The target is a bacterial protein containing a DUF4123 domain, and the sequence used here may be only one domain of it. Its binding site is made largely of loops, with nonpolar and aromatic side chains lying beside charged ones.

Target sequence: MSELLPELAGVEYWMLTDKIRYPKVMQLAYQHEAAPELADLFINSPFAYLMPQSPVIFRLRHDSSLLPIWQNDSLWRSSAVIFACQAGAFDTLKQHLLALLQPRILGRQTIFRYYSNQTLDPLYSELDADDRDTLLGPASALCWTSQQGEIRSLKHTPKAVESYSFNSAVFSKWI

Starting design, a 76-residue helical minibinder: MSREEILDLFEDLVFAIAPAVHEGIVEALEDYLEAMLRFIEELESGDPSDPFYKSLLKEAQEIYDQARYILAKVRR

Predicted structure:
């Protein structure tokens, strides 16, 4: 029933939510924890001039009461993704999440809001292996929901990304 | 337009500024300012008592002013 986020030794889960589309995430995170591990993605980054528009990332326990709320709220589930990484790897994950915002897609420098507007669901099954590796990078897993609220995931062996380029043919209809 | 469509357009505009700011491209910043001003004017035609329009208008105006400041610095 709650197998979305398996309890694995040394693994942390981090939810990235589009705060423009779903500002309620701030209230919900603080209602479910007194001191959530939470940050704006853009702090101390080249995007800092857009801090009020930053997506928010926060740590999510594998058994969090927020998971069913996220899954059952159509606006939230289309506006958030969950990354799994090794404990202690958050700074590396954060750098990856920022780099993913401005990849080259089919050779063109692009803004890629992978965490929002149901962006991943039409793409994921047609990504070639290199693009899946680039998408996940230092994360071991990426989870999101379908439009109907089904939980979907990609998994891979974490690795450093040398080039943030996406070349799968599915992107020709996306761009 | 639905509220989701308005938010999606707002996000497209917000993130459209990023390449222009990162590269200091005057023409791109000018195009962004014009597009954001038209979006602000569209919001101003909406219901001024609706908290959705009121809040989004405030946010859009702040970004517009910030982008104008950036453009002024790049031109110097």
């Amino acid at each position: 029933m709650s197998e979305l986020l398996p309890e694995l030794a040394g693994v942390e889960y981090w939810m990235l939510t589009d705060k423009i589309r779903y500002p309620k995430v701030m209230q919900l995170a603080y209602q479910h924890e007194a001191a959530p591990e939470l940050a704006d993605l853009f702090i101390n980054s080249p995007f800092a001039y857009l801090m009020p528009q930053s997506p928010v990332i926060f740590r999510l326990r594998h058994d969090s009461s927020l998971l069913p709320i996220w899954q059952n709220d159509s606006l939230w589930r289309s506006s958030a993704v969950i990354f799994a990484c090794q404990a202690g790897a958050f700074d590396t994950l954060k750098q990856h999440l920022l780099a993913l915002l401005q990849p080259r897609i089919l050779g063109r420098q692009t803004i890629f809001r992978y965490y929002s507007n149901q962006t991943l669901d039409p793409l994921y099954s047609e990504l070639d292996a290199d693009d899946r590796d680039t998408l996940l990078g230092p994360a071991s897993a990426l989870c999101w929901t379908s439009q109907q609220g089904e939980i979907r995931s990609l998994k891979h062996t974490p690795k450093a990304v040398e080039s943030y380029s996406f070349n799968s043919a599915v992107f020709s209809k996306w761009i | 337009m639905s509220r989701e469509e308005i938010l999606d357009l707002f996000e497209d505009l917000v993130f459209a500024i990023a390449p222009a700011v990162h590269e200091g491209i005057v023409e791109a910043l000018e195009d962004y300012l014009e597009a954001m001003l038209r979006f602000i004017e569209e919001l101003e035609s909406g219901d001024p008592s609706d908290p959705f329009y009121k809040s989004l208008l405030k946010e859009a105006q702040e970004i517009y002013d910030q982008a104008r400041y950036i453009l002024a610095k790049v031109r110097r």

Helix 1 of the starting binder lies across the target's Ile20, Phe42, Tyr49, Ile111 and Arg113, while helix 3 reaches the target's Gln53. All structures and binding outcomes here are computed, not measured. Each mutant is built on the current lead and compared with it, beginning with the starting design.

## Mutant 1: p.Asp12Met and p.Glu59Leu

Binder Asp12 forms a salt bridge with the target's Arg113, and binder Glu59 hydrogen-bonds to the target's Gln53. With p.Asp12Met and p.Glu59Leu, the binder is predicted to hold the target far less firmly. The model finds no reliable placement for it. Neither nonpolar replacement can make the original polar bond, so either loss could be responsible.

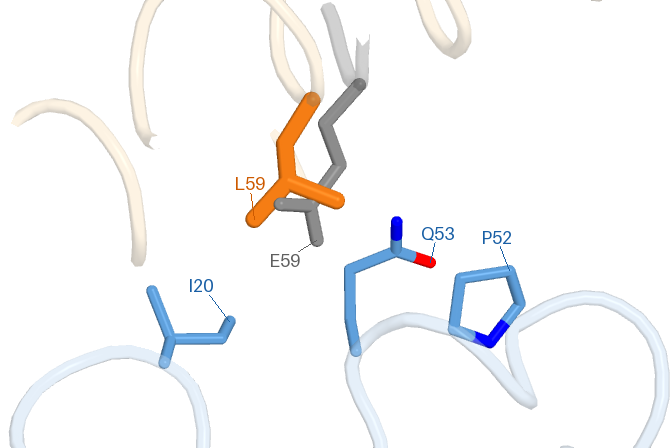
The p.Glu59Leu substitution near target Ile20, Pro52 and Gln53, with the old side chain gray, the new one orange and target residues blue. Here and below, any dashes link polar atoms that lie close in one sampled model; the discussion ignores those that don't recur across predictions.

## Mutant 2: p.Glu11Gln and p.Phe15Met

Binder Glu11 rests on target Ile20 and pairs with target Arg113, although it sits near the like charge of target Asp18. Binder Phe15 nestles against target Phe42, Ile111 and Arg113. After p.Glu11Gln and p.Phe15Met, predicted binding suffers badly, and the pose is uncertain. Flexible methionine may fill the site less well than a flat ring, but the change at position 11 could also contribute.

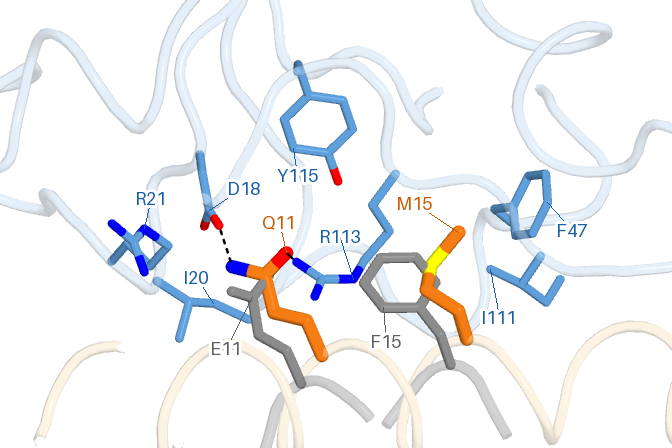
The p.Phe15Met and p.Glu11Gln substitutions among target Asp18, Ile20, Phe47, Ile111 and Arg113.

## Mutant 3: p.Glu11Asp and p.Gln66Asn

Both substitutions shorten a binder side chain: Glu11, a partner of target Arg113, and Gln66, which grazes target Tyr49. The resulting binder is expected to be about as tight as the current lead. Asp11 keeps the salt bridge, the packing and the nearby like charge, and Asn66 still only brushes the tyrosine. Unchanged chemistry probably explains the tie, and the starting design stays in place.

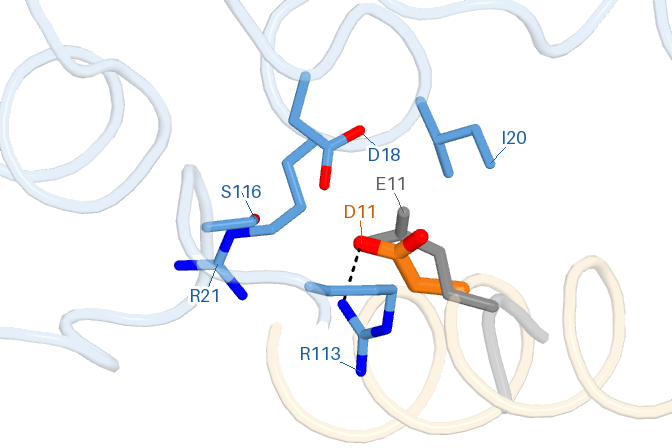
The p.Glu11Asp substitution beside target Asp18, Ile20, Arg21 and Arg113.

## Mutant 4: p.Leu7Glu and p.Glu11Lys

Binder Leu7 lightly touches target Ile20 and Arg21, one helical turn from the Glu11 that pairs with target Arg113. Modelled affinity after p.Leu7Glu and p.Glu11Lys stands far below that of the current lead. No dependable pose emerges. Lysine could be repelled by the target's arginines, and glutamate removes nonpolar surface at position 7, but the two effects cannot be separated.

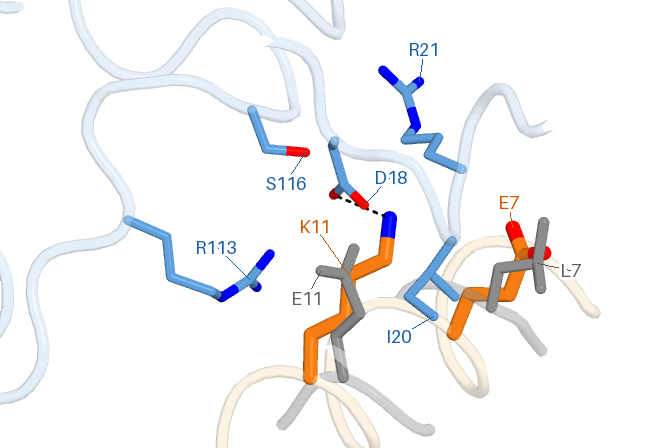
The p.Glu11Lys and p.Leu7Glu substitutions near target Asp18, Ile20, Arg21 and Arg113.

## Mutant 5: p.Leu7Glu and p.Ile17Phe

Binder Ile17 leans on target Tyr49, while binder Leu7 skims target Ile20 and Arg21. Carrying p.Leu7Glu and p.Ile17Phe, the binder is predicted to be much weaker than the current lead. Its position on the target is unresolved. The larger ring may crowd the tyrosine, though Glu7, shared with mutant 4, is also a suspect.

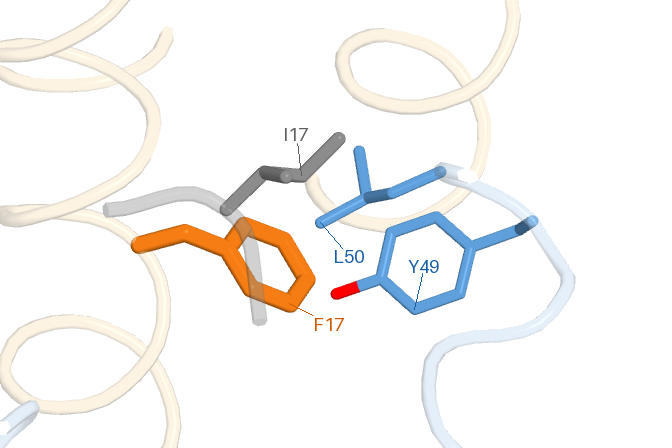
The p.Ile17Phe substitution next to target Tyr49 and Leu50.

## Mutant 6: p.Phe10Met and p.Phe15Tyr

Binder Phe10 covers target Ile20, and binder Phe15 contacts target Phe42, Ile111 and Arg113. The prediction for p.Phe10Met with p.Phe15Tyr is reduced binding. There is no trustworthy pose from which to read contacts. Losing the ring over the isoleucine is one possible cause, but this pair does not show what tyrosine does by itself.

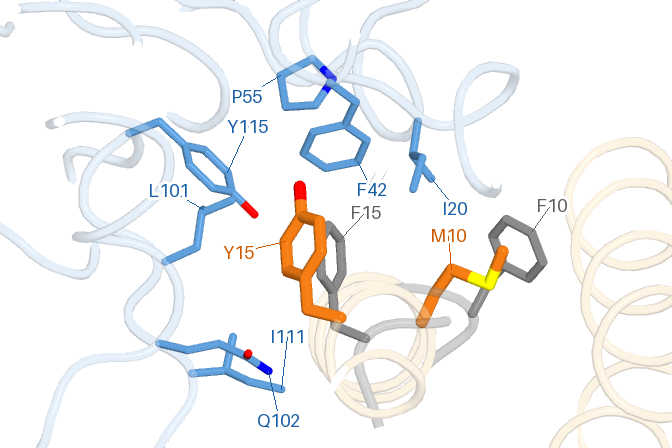
The p.Phe15Tyr and p.Phe10Met substitutions among target Ile20, Phe42, Ile111 and Tyr115.

## Mutant 7: p.Glu62Gln and p.Ala67His

Glu62 and Ala67 lie on the binder's helix 3, and neither has a lasting contact with the target. With p.Glu62Gln and p.Ala67His, the binder is predicted to grip the target more firmly. His67 packs against target Tyr49 and hydrogen-bonds to it, while Gln62 still has no steady partner. Binder Phe15 gains contact with target Phe47 and Leu50, and binder Asp8 gains a backbone hydrogen bond with target Arg113, although binder Val14 leaves target Gln53.

A polar ring suits a tyrosine, so His67 plausibly adds an anchor, though it is not tested alone. Both substitutions are carried forward.

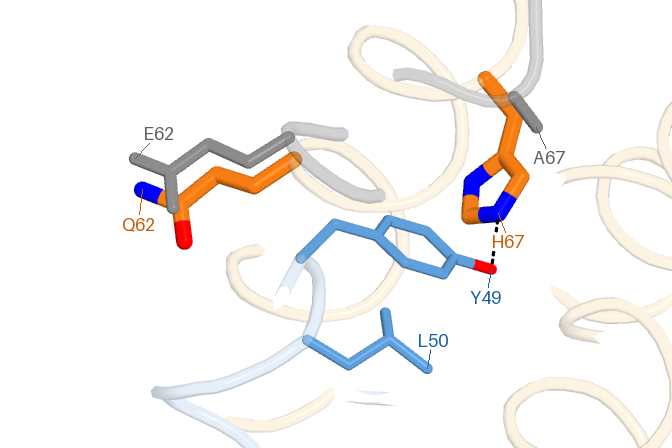
The p.Ala67His and p.Glu62Gln substitutions with target Tyr49 and Leu50.

## Mutant 8: p.Glu11Phe and p.Val26Ala

Binder Glu11 contacts target Ile20 and Arg113, whereas binder Val26, on helix 2, has no persistent target contact. Computed binding suffers sharply with p.Glu11Phe and p.Val26Ala, and the model cannot settle on a pose. A bulky ring may not fit at position 11, or trimming the valine may loosen the binder's own fold.

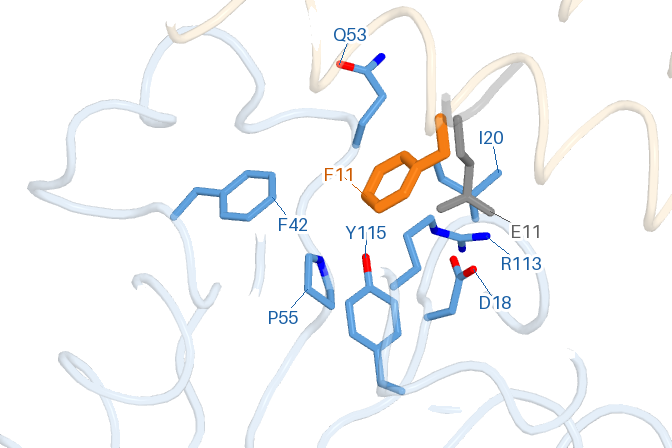
The p.Glu11Phe substitution near target Asp18, Ile20, Phe42 and Arg113.

## Mutant 9: p.Pro19Leu and p.His22Met

Binder Pro19 just reaches target Gln102. Binder His22, which hydrogen-bonds to that glutamine in the starting design, has no steady contact in the current lead. Together, p.Pro19Leu and p.His22Met give a binder expected to be tighter than the current lead.

Met22 settles against target Pro46 and Phe47, and Leu19 brushes target Gln102 and Ile111. Binder Glu4 now rests on target Leu75, binder Asp8 switches its salt bridge from target Arg113 to Arg21, and binder Val14 and Phe15 lose target Leu50. Methionine suits the nonpolar loop residues, and removing proline may steady the helix, so either could help. This mutant becomes the current lead.

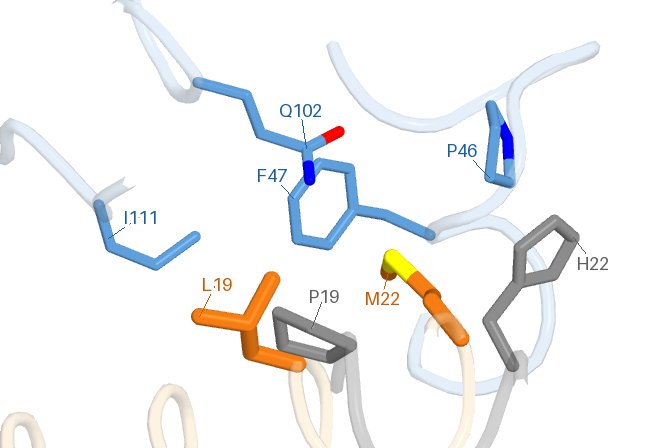
The p.His22Met and p.Pro19Leu substitutions near target Pro46, Phe47, Gln102 and Ile111, with the old binder laid onto the new pose.

## Mutant 10: p.Leu7Gly and p.Phe15Tyr

Binder Leu7 now lies against target Arg21, and binder Phe15 against target Phe42, Phe47, Ile111 and Arg113. Predicted affinity after p.Leu7Gly and p.Phe15Tyr falls far below that of the current lead. No convincing complex is obtained. Glycine removes the packing side chain and tends to destabilize helices, making it a plausible cause, though the tyrosine's share is unknown.

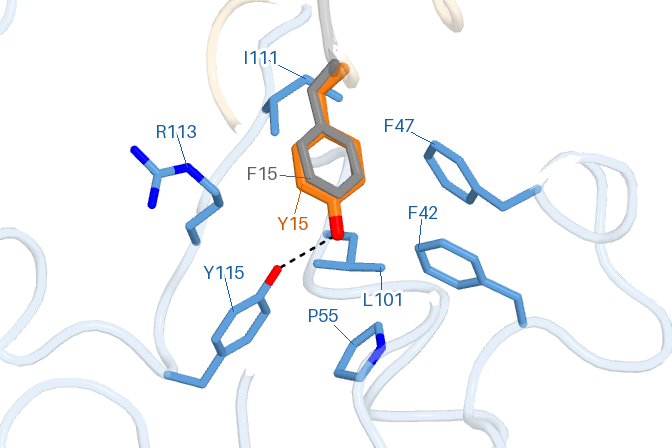
The p.Phe15Tyr substitution among target Phe42, Phe47, Ile111, Arg113 and Tyr115.

## Mutant 11: p.Phe15Trp and p.Glu59Gln

Binder Phe15 occupies the pocket around target Phe42 and Ile111, and binder Glu59 hydrogen-bonds to target Gln53. Carrying p.Phe15Trp and p.Glu59Gln, the binder is modelled as weaker than the current lead.

Trp15 keeps the same neighbors, but Gln59 leaves the glutamine to pack on target Ile20 and bond to its backbone. Binder Glu11 picks up target Arg21, and binder Glu4 loses target Leu75. The larger ring may shift the helix, or the lost bond to Gln53 may matter.

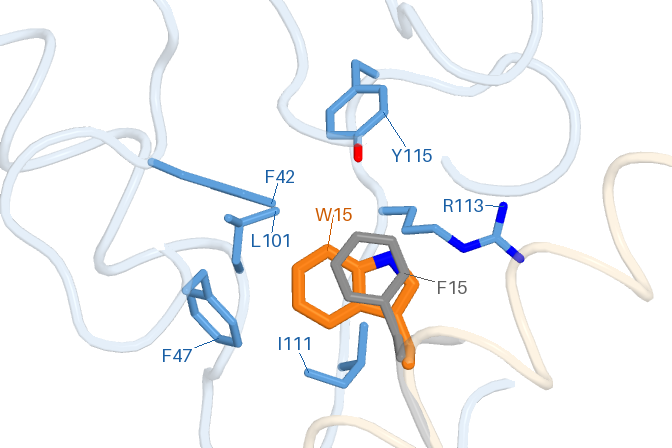
The p.Phe15Trp substitution among target Phe42, Phe47, Ile111 and Arg113.

## Mutant 12: p.Glu11Gln and p.Ile63Lys

Binder Glu11 pairs with target Arg113, and binder Ile63 rests on target Gln53. The computed call on p.Glu11Gln with p.Ile63Lys is greatly reduced binding.

Gln11 keeps its packing and trades the salt bridge for a hydrogen bond to target Asp18, while Lys63 hardly reaches the glutamine. Despite gains elsewhere, binder Phe10, Phe15 and Met22 lose target Ile20, Phe47 and Pro46, respectively. This loss of nonpolar packing may explain the drop, with either substitution a possible trigger.

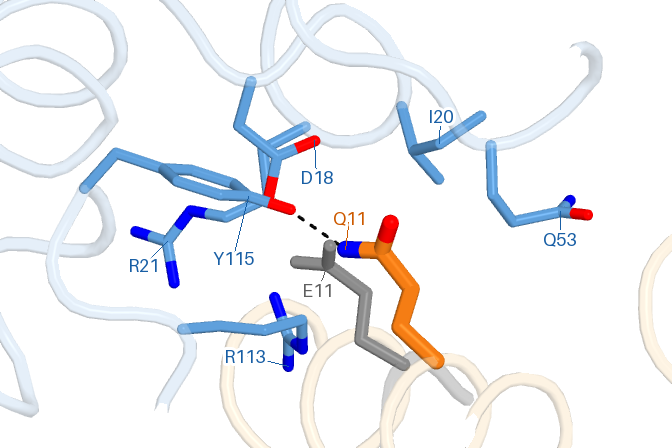
The p.Glu11Gln substitution beside target Asp18, Ile20, Arg21 and Arg113.

## Mutant 13: p.Glu4Asp and p.Glu11Ile

Binder Glu4 pairs with target Arg21, packs against target Leu75 and hydrogen-bonds to target Gln118. Binder Glu11 sits by target Asp18, Ile20 and Arg113. With p.Glu4Asp and p.Glu11Ile, the binder is predicted to hold the target about as firmly as before.

Asp4 retains only the salt bridge. Ile11 packs against target Ile20, Arg21 and Arg113, and binder Ala18 reaches target Phe47. The salt bridge at position 11 thus appears dispensable, perhaps because removing the charge also ends repulsion from Asp18. Neither substitution is kept.

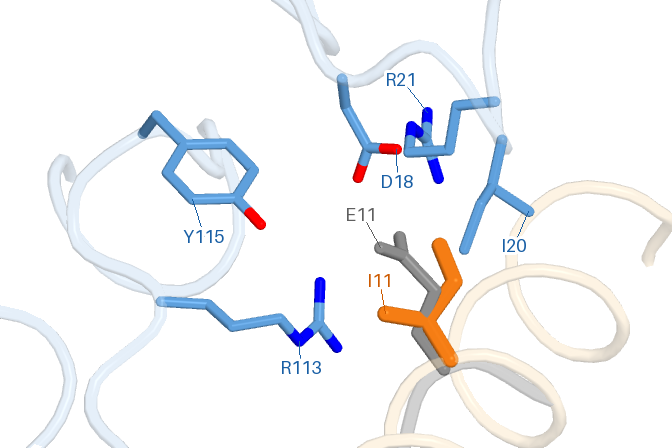
The p.Glu11Ile substitution beside target Asp18, Ile20, Arg21 and Arg113.

## Mutant 14: p.Glu11Ala and p.Phe15Tyr

Binder Glu11 and Phe15 both touch target Arg113, the former also contacting target Ile20 and the latter target Phe42, Phe47 and Ile111. Predicted binding is essentially unaffected by p.Glu11Ala with p.Phe15Tyr.

Ala11 still packs, and Tyr15 keeps the ring contacts while adding a hydrogen bond to target Tyr115. Binder Asp8 regains its salt bridge with target Arg113, which may offset the one lost. Tyrosine evidently can fit, pointing suspicion at its companion substitutions in mutants 6 and 10. The current lead is unchanged.

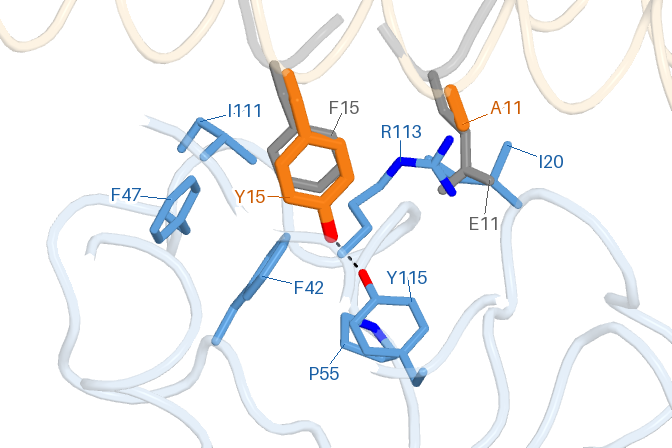
The p.Phe15Tyr and p.Glu11Ala substitutions among target Ile20, Phe42, Phe47, Arg113 and Tyr115.

## Mutant 15: p.Phe15Tyr and p.Ile63Val

Binder Phe15 sits among target Phe42, Phe47, Ile111 and Arg113, and binder Ile63 lies on target Gln53. The combination of p.Phe15Tyr and p.Ile63Val yields a binder predicted to be tighter than the current lead.

Tyr15 preserves the packing and hydrogen-bonds to target Tyr115, as binder Glu11 now does too. Val63 maintains contact with the glutamine, and binder Ala18 gains target Phe47. The added polar bonds are a plausible reason, although the valine may contribute. Both substitutions are kept.

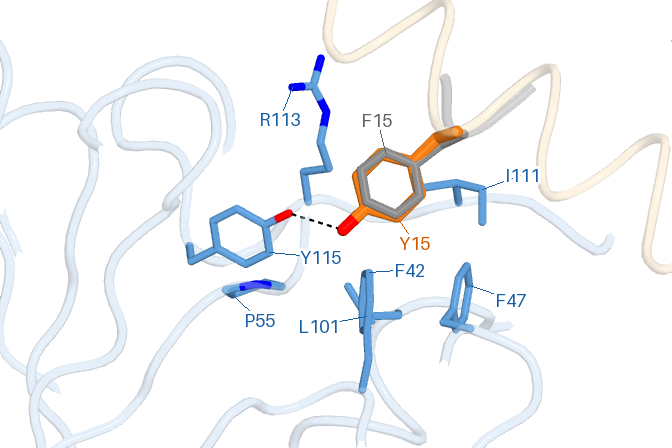
The p.Phe15Tyr substitution among target Phe42, Phe47, Ile111, Arg113 and Tyr115.

## What the predictions favor

Mutant 15 is the best design overall, with a confidently modelled interface and far better predicted binding than the start. It carries p.Phe15Tyr, p.Pro19Leu, p.His22Met, p.Glu62Gln, p.Ile63Val and p.Ala67His.

Final design: MSREEILDLFEDLVYAIALAVMEGIVEALEDYLEAMLRFIEELESGDPSDPFYKSLLKEAQQVYDQHRYILAKVRR

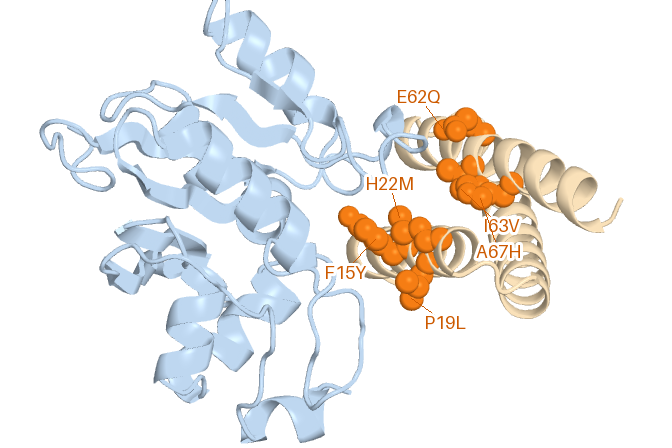
The whole final complex, with the target pale blue, the binder pale orange and side chains that differ from the start as orange spheres.

On the binder's helix 1, the predictions favor an aromatic ring at position 15, with tyrosine able to reach target Tyr115. Nonpolar side chains flank it: Leu7 on target Arg21 and Leu75, Phe10 on target Ile20, Leu19 on target Ile111, and Met22 on target Pro46 and Phe47. Acidic binder residues at 4 and 8 meet target Arg21, and those at 11 and 12 meet target Arg113, though position 11 also tolerates alanine or isoleucine in the combinations tried.

On helix 3, the favored arrangement surrounds target Gln53 with hydrogen-bonding Glu59 and Gln62 and a small branched residue at 63. Binder Gln66 and His67 both pack against and hydrogen-bond to target Tyr49.

Every substitution is tested in a pair, so the warnings are tentative. The predictions discourage glutamate or glycine at binder position 7, lysine, glutamine or phenylalanine at 11, methionine or tryptophan at 15, and lysine at 63. They also argue against replacing Phe10, enlarging Ile17, or giving up the polar bonds of Asp12 and Glu59.